Designing a minibinder against an archaeal DUF2795 domain-containing protein

This site poses a mixed chemical problem. Prolines, glycines and aromatic rings offer nonpolar surface, but they lie among glutamates and other polar groups that are costly to strip of water. A binder has to cover the first kind without leaving the second short of partners.

The target is an archaeal DUF2795 domain-containing protein, possibly just one domain of it: MTDDEAAPEAVYGVTFGPLKPALREHAYPVTKEELIEQYGGFELDHADGTDRLEAVLRRTDVATFREPQQVRDAILAVVGVDGTGNPVDPETVGRETGDWSRRSP

The starting design is a 70-residue helical minibinder: SSAMLARVIRLREEFRAGVPFSAEELRSAIRLLQRFNRYARRTGDERLKAYRPDARPLLHSALERAWELQ

This is the structural model for those sequences.
């Protein structure tokens, strides 16, 4: 079952788990404060440990997100690392990780 | 409103009692909790505002349950 669908894989060392579908299915545009109110207690496992989503989002300069991939990219820019352990480039992340919109069968 | 709070309280009791939920029921529960969290933050109704600490972890639980079903 899990191996036959999009499994929760680390993306640049970050494991989103249940947060991914939550962000994908949320209504947009959405403010950073709304996301913190709804999901701020989620713990994100990443290469250097675990941080609460609230702490990660407060480190971003984005006040309002237009689509779920913008939230993903903002998170990865804060805590993501590439395969060599270097911080990710936000522009590259968006191109490489693609669309987080509702998945087709 | 009072109906919304009653539904959230019932949902919490069902989660604590181990009631099984379908994927569709979990999606409905998630939407309810999101609406509650948004409304309760801004409302002047102290009963709803006071329930926010209980409702926020409940949303996390609903999302985890939905994740476990896939």
């Amino acid at each position: 079952m899990t191996d036959d669908e999009a499994a929760p894989e680390a993306v640049y060392g970050v494991t989103f788990g249940p947060l991914k579908p939550a962000l994908r299915e949320h209504a947009y545009p959405v403010t950073k404060e709304e996301l913190i109110e709804q999901y701020g207690g989620f713990e994100l496992d990443h290469a250097d440990g675990t941080d609460r989503l609230e702490a990660v989002l407060r480190r971003t300069d984005v006040a309002t997100f237009r689509e779920p991939q913008q939230v993903r990219d903002a998170i990865l820019a804060v805590v993501g690392v590439d395969g060599t352990g270097n911080p990710v480039d936000p522009e590259t992340v968006g191109r490489e990780t693609g669309d987080w919109s509702r998945r087709s069968p | 409103s009072s109906a919304m709070l009653a539904r959230v309280i019932r949902l919490r009791e069902e989660f604590r009692a181990g009631v099984p939920f379908s994927a569709e029921e979990l999606r409905s529960a998630i939407r309810l909790l999101q609406r509650f969290n948004r409304y309760a933050r801004r409302t002047g109704d102290e009963r709803l505002k006071a329930y926010r600490p209980d409702a926020r972890p409940l949303l996390h639980s609903a999302l985890e349950r939905a994740w476990e079903l896939q």

Every structure here, and every gain, loss or tie, is estimated by computation rather than measured. Each mutant is made from the running best and compared with it. Residues belong to the binder unless marked as the target's.

1. R41K, L59F and E64R together are predicted to bind more weakly. In the starting design, R41 on helix 2 lies against target E37. On helix 3, L59 packs against target Q38 and Y39, while E64 grazes target P18. The mutant has no reliable pose, so although phenylalanine might crowd the space at 59, no single edit can be blamed.

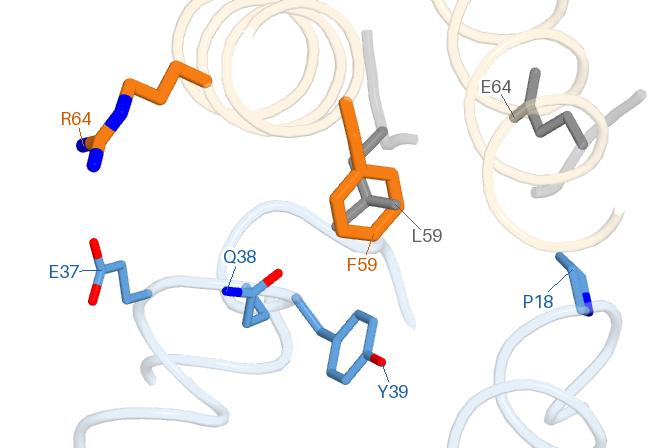
L59F and E64R near target P18, E37, Q38 and Y39, with old side chains gray, new ones orange and target residues blue. The close-ups each come from a single predicted structure, whose polar contacts are dashed; the text follows the consensus of the predictions, so the two can differ.

2. N37S leaves predicted binding about the same and is not kept. This helix 2 asparagine hydrogen-bonds to target Q38, which the shorter serine hardly reaches. Q34 and R38 meanwhile pick up backbone hydrogen bonds to target A22 and A27, respectively, perhaps offsetting the loss.

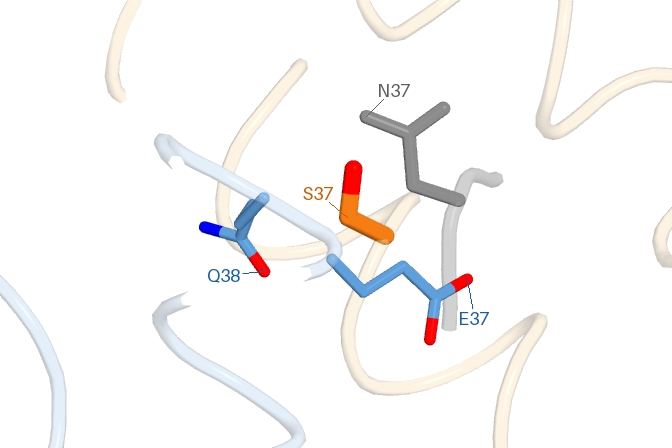
N37S beside target E37 and Q38.

3. L33Q is expected to hurt. L33, on helix 2, only brushes target Q38, too little to explain why the mutant lacks a dependable pose. Possibly the leucine supports the binder's own fold in a way that polar glutamine cannot.

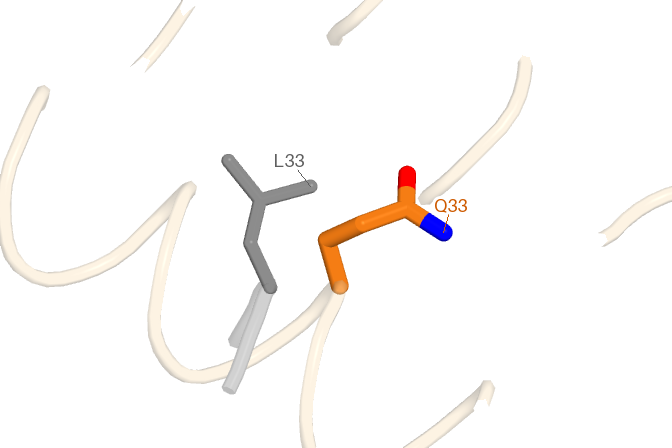
L33Q overlaid on the earlier design's pose, with no target residue close enough to draw.

4. With S2R, H60W and W67Y, predicted binding is far stronger, giving a new running best. Position 2, on helix 1, makes no steady contact either way. On helix 3, H60 touched target F42, whereas the larger W60 covers target Y39 as well and hydrogen-bonds to the backbone of target Q38. Y67 keeps the old tryptophan's packing on target G17 and P18, though here not on P21. Helix 2 also engages target E25, through packing by R27 and I30 and a salt bridge from R31, while N37, L59 and L63 give up some contacts. The credit belongs to the set.

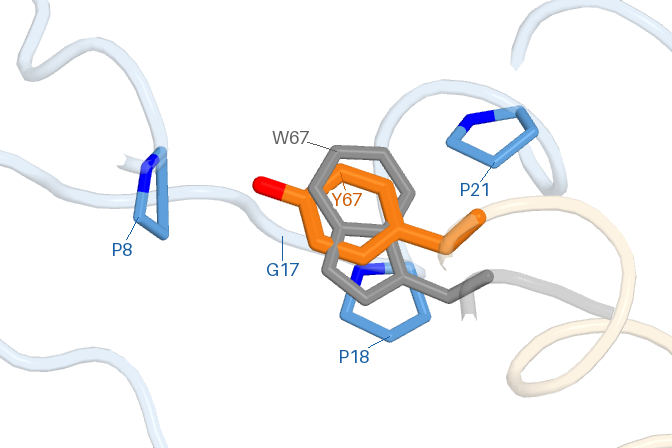
W67Y with target P8, G17, P18 and P21.

5. The mutant carrying R38E, R52L and E68Y is predicted to bind far more weakly. R38 (helix 2) forms a salt bridge with target E34 and hydrogen-bonds to the backbone of target A27 and P29. R52 (helix 3) pairs with target E37, and E68 (helix 3) has no steady partner. No credible pose emerges, plausibly because both arginines are gone and a new acid faces an acidic patch.

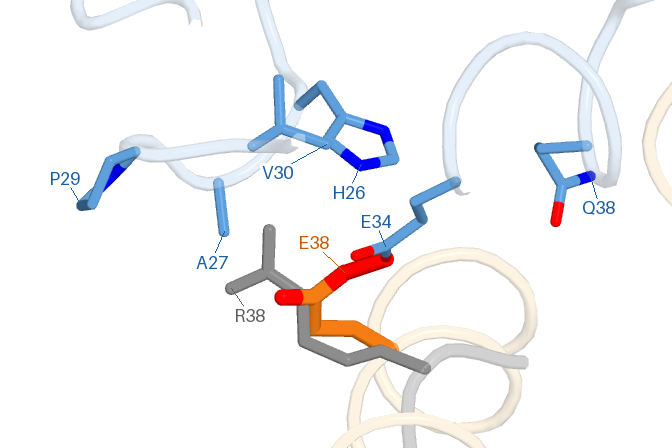
R38E among target H26, A27, P29, V30, E34 and Q38.

6. Y67M is expected to hurt badly. The tyrosine rests on target G17 and P18, and with methionine the complex cannot be placed with confidence. Glycine and proline offer a shallow surface that probably suits a flat ring, whether tyrosine or the original tryptophan, better than a flexible chain.

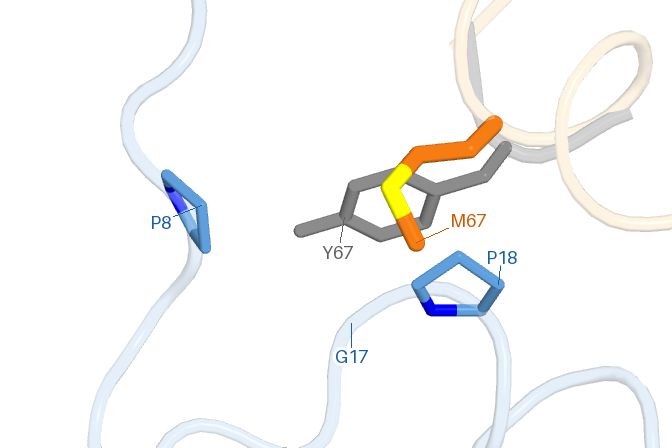
Y67M overlaid on the earlier design's pose, near target P8, G17 and P18.

7. Q70E is predicted to bind more tightly and becomes the running best. At the binder's C-terminal tip, glutamine only skims target P21 and R24. Glutamate is nearly the same shape but charged, and its new salt bridge with target R24 is the likely source of the gain.

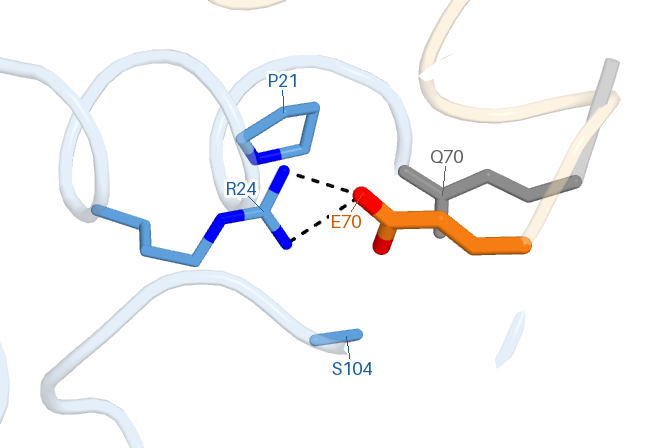
Q70E near target P21, R24 and S104.

8. Combining R38E, L59H and L63F makes predicted binding much weaker. Beforehand, R38 lies against target E34, L59 lightly touches target Q38 and Y39, and L63 on helix 3 packs on target P21 and A22. The mutant yields no trustworthy pose. Charge reversal at 38 is again a suspect, but the leucine replacements could also be responsible.

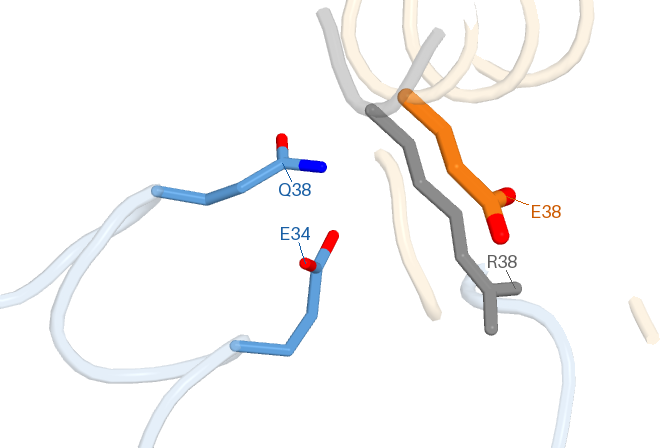
R38E overlaid on the earlier design's pose, beside target E34 and Q38.

9. Q34N, E64L and E70Q are together expected to hurt a great deal. Q34, on helix 2, hydrogen-bonds to the backbone of target A22 and H26 and to the side chains of target H26 and Y39. E64 packs on target P18, and E70 pairs with target R24. Asparagine keeps the amide but may be too short for that network, though this is a guess given the other edits and the lack of a reliable pose.

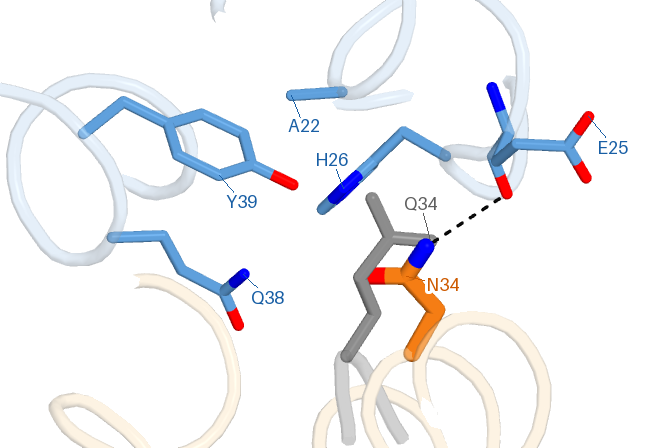
Q34N among target A22, E25, H26, Q38 and Y39.

10. For E70G, predicted binding is weaker. The salt bridge to target R24 disappears and glycine makes no steady contact in its place, consistent with the acid being useful in this design.

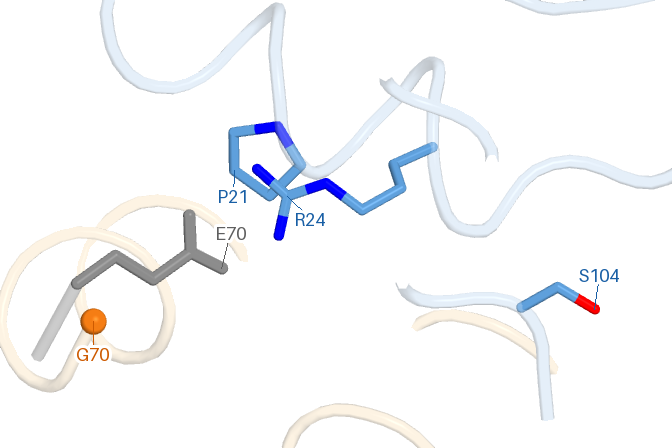
E70G near target P21, R24 and S104.

11. The I9R, W60H and E70Q mutant is predicted to bind more weakly. Position 9, on helix 1, stays off the target. W60 covered target P18, Y39 and F42, while histidine touches target G41 and F42 and hydrogen-bonds to the Q38 backbone. Q70 drops the bridge to target R24, and R27, I30 and R31 all release target E25. Despite added packing by Q34, L59 and L63, these losses may add up, or arginine at 9 may disturb the fold.

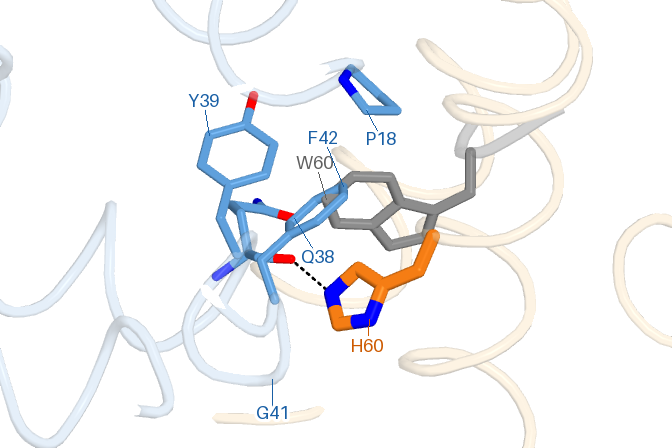
W60H with target P18, Q38, Y39, G41 and F42.

12. Y67D makes predicted binding far weaker. The ring, here lying across target G17, P18 and P21, gives way to a small acid poorly suited to nonpolar surface, and no convincing pose remains. Like methionine, aspartate points to a preference for an aromatic residue.

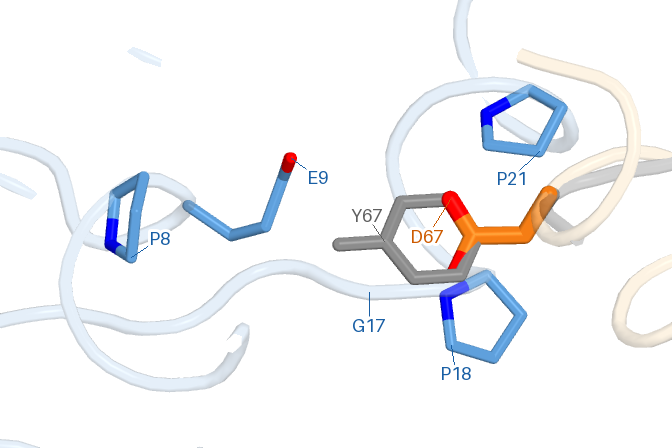
Y67D near target P8, E9, G17, P18 and P21.

13. N37L is expected to help and is carried forward. By now N37 has lost its original hydrogen bond and scarcely meets target Q38, whereas leucine packs against it. R38 gains packing on target A27, and W60 adds contact with target G41 and a hydrogen bond to the Q38 backbone. Since serine made no difference earlier, nonpolar bulk seems more useful here than a polar group.

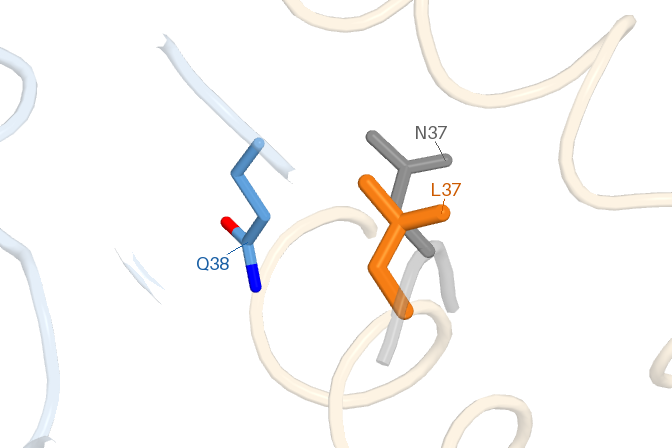
N37L beside target Q38.

14. A3P, I30V and A66L give a mutant predicted to bind more tightly, and it takes over as the running best. Position 3, on helix 1, remains away from the target, and V30 packs on target E25 as isoleucine did. On helix 3, leucine at 66 reaches target P21 where alanine had no steady contact. That is the most visible explanation, though it is not tested alone. The gain comes despite R27 approaching the like-charged target R24.

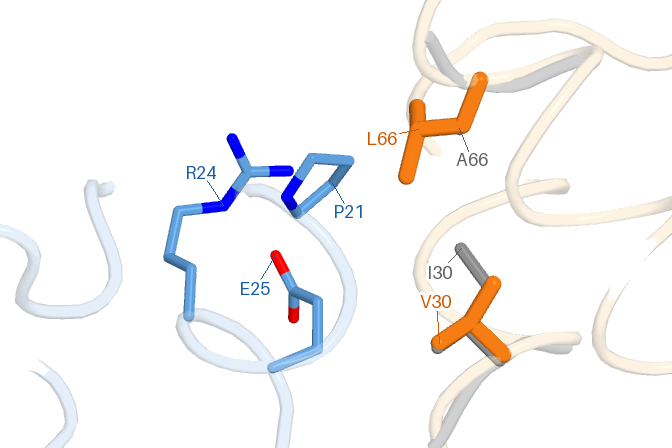
I30V and A66L with target P21, R24 and E25.

15. E70Q, now on its own, has essentially no effect on predicted binding and is not adopted. The bridge to target R24 goes, but R27 moves away from that arginine, pairs with target E25 and packs on target R103. This may compensate, suggesting that the value of E70 depends on its surroundings.

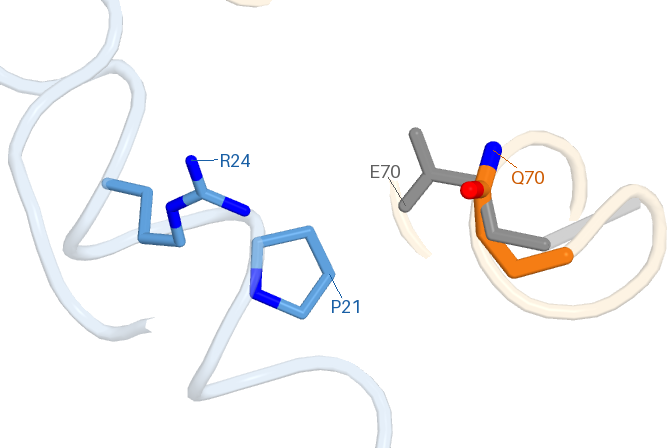
E70Q near target P21 and R24.

16. With E24R, L58V and W60H, predicted binding is roughly unchanged, so the running best stands. The new arginine on helix 2 reaches target P105, while position 58 on helix 3 makes no steady contact either way. H60 retains the hydrogen bond to the target Q38 backbone and the packing on target F42, but loses target Y39 and G41. L63 gains contact with target F42, and R31 with target E25 and R103. Tryptophan thus looks replaceable in this combination.

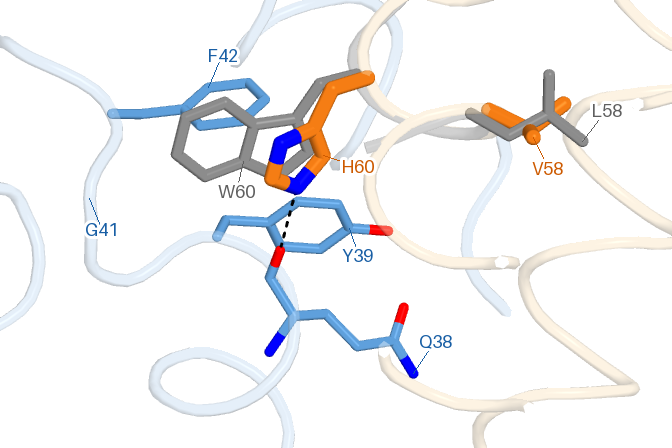
W60H and L58V with target Q38, Y39, G41 and F42.

17. E25R is expected neither to help nor to hurt, and is left behind. Neither side chain at this helix 2 position touches the target steadily, which probably explains why reversing its charge is tolerated.

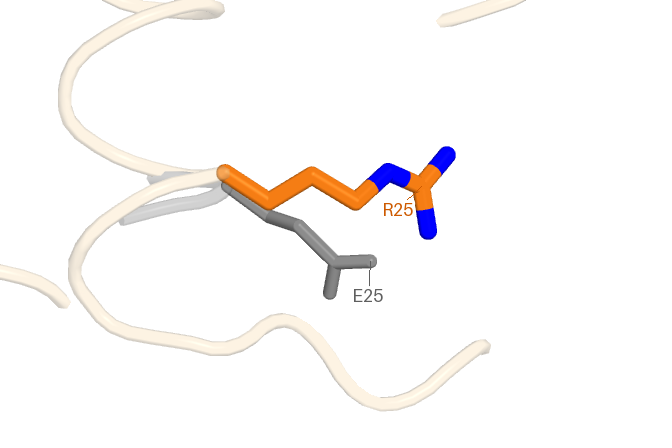
The binder's E25R edit, with no target residue close enough to draw.

18. R52M, E64Q and L66K together weaken predicted binding. M52 still touches target E37 but cannot form a salt bridge, and Q64 largely slips off target P18. K66 trades packing on target P21 for a salt bridge with target E25, while R27 and V30 stop packing on that glutamate. The new ion pair apparently does not repay the combined losses.

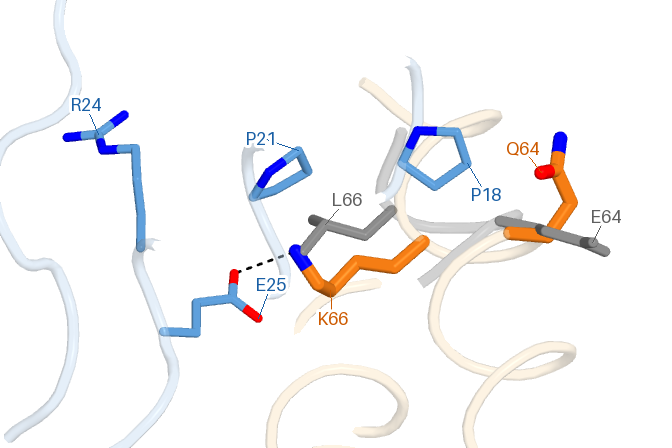
L66K and E64Q with target P18, P21, R24 and E25.

The overall best is mutant 14, which carries S2R, A3P, I30V, N37L, H60W, A66L, W67Y and Q70E. It has a confidently modelled interface and is predicted to bind far more tightly than the starting design.

Its sequence is: SRPMLARVIRLREEFRAGVPFSAEELRSAVRLLQRFLRYARRTGDERLKAYRPDARPLLWSALERLYELE

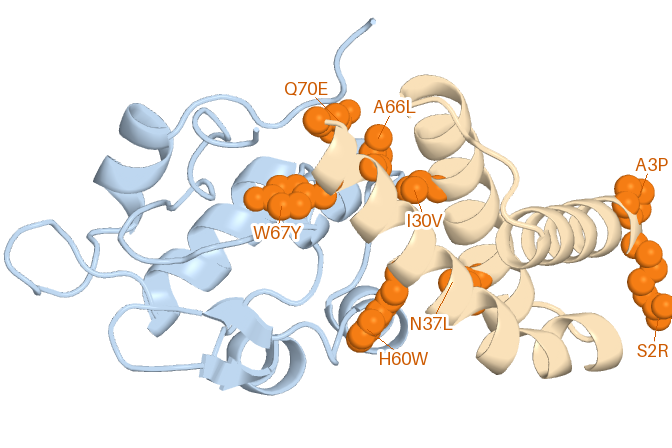
The final complex, with the target pale blue, the binder pale orange and side chains that differ from the start as orange spheres.

For this target, the predictions favor a binder that combines nonpolar packing with well-placed charges on helices 2 and 3. The clearest preference is an aromatic ring at 67 over target G17, P18 and P21. Leucine is favored at 37, against target Q38. Leucines at 59, 63 and 66 cover target Y39, A22 and P21, and W60 spans target Y39, G41 and F42, although histidine can serve there in some combinations.

On the polar side, the modelled interface uses Q34 to hydrogen-bond with target A22, H26 and Y39. Arginines meet the target's acids: R31 pairs with target E25, R38 with target E34, and R41, R52 and R56 with target E37. A glutamate at 70, facing target R24, helps in some backgrounds.

The predictions argue against methionine or aspartate at 67, glutamine at 33 and glycine at 70. On weaker evidence, since these edits came only in groups, they also discourage an acid at 38, a shorter side chain at 34, loss of the charge at 52, and replacing the leucines at 59, 63 and 66.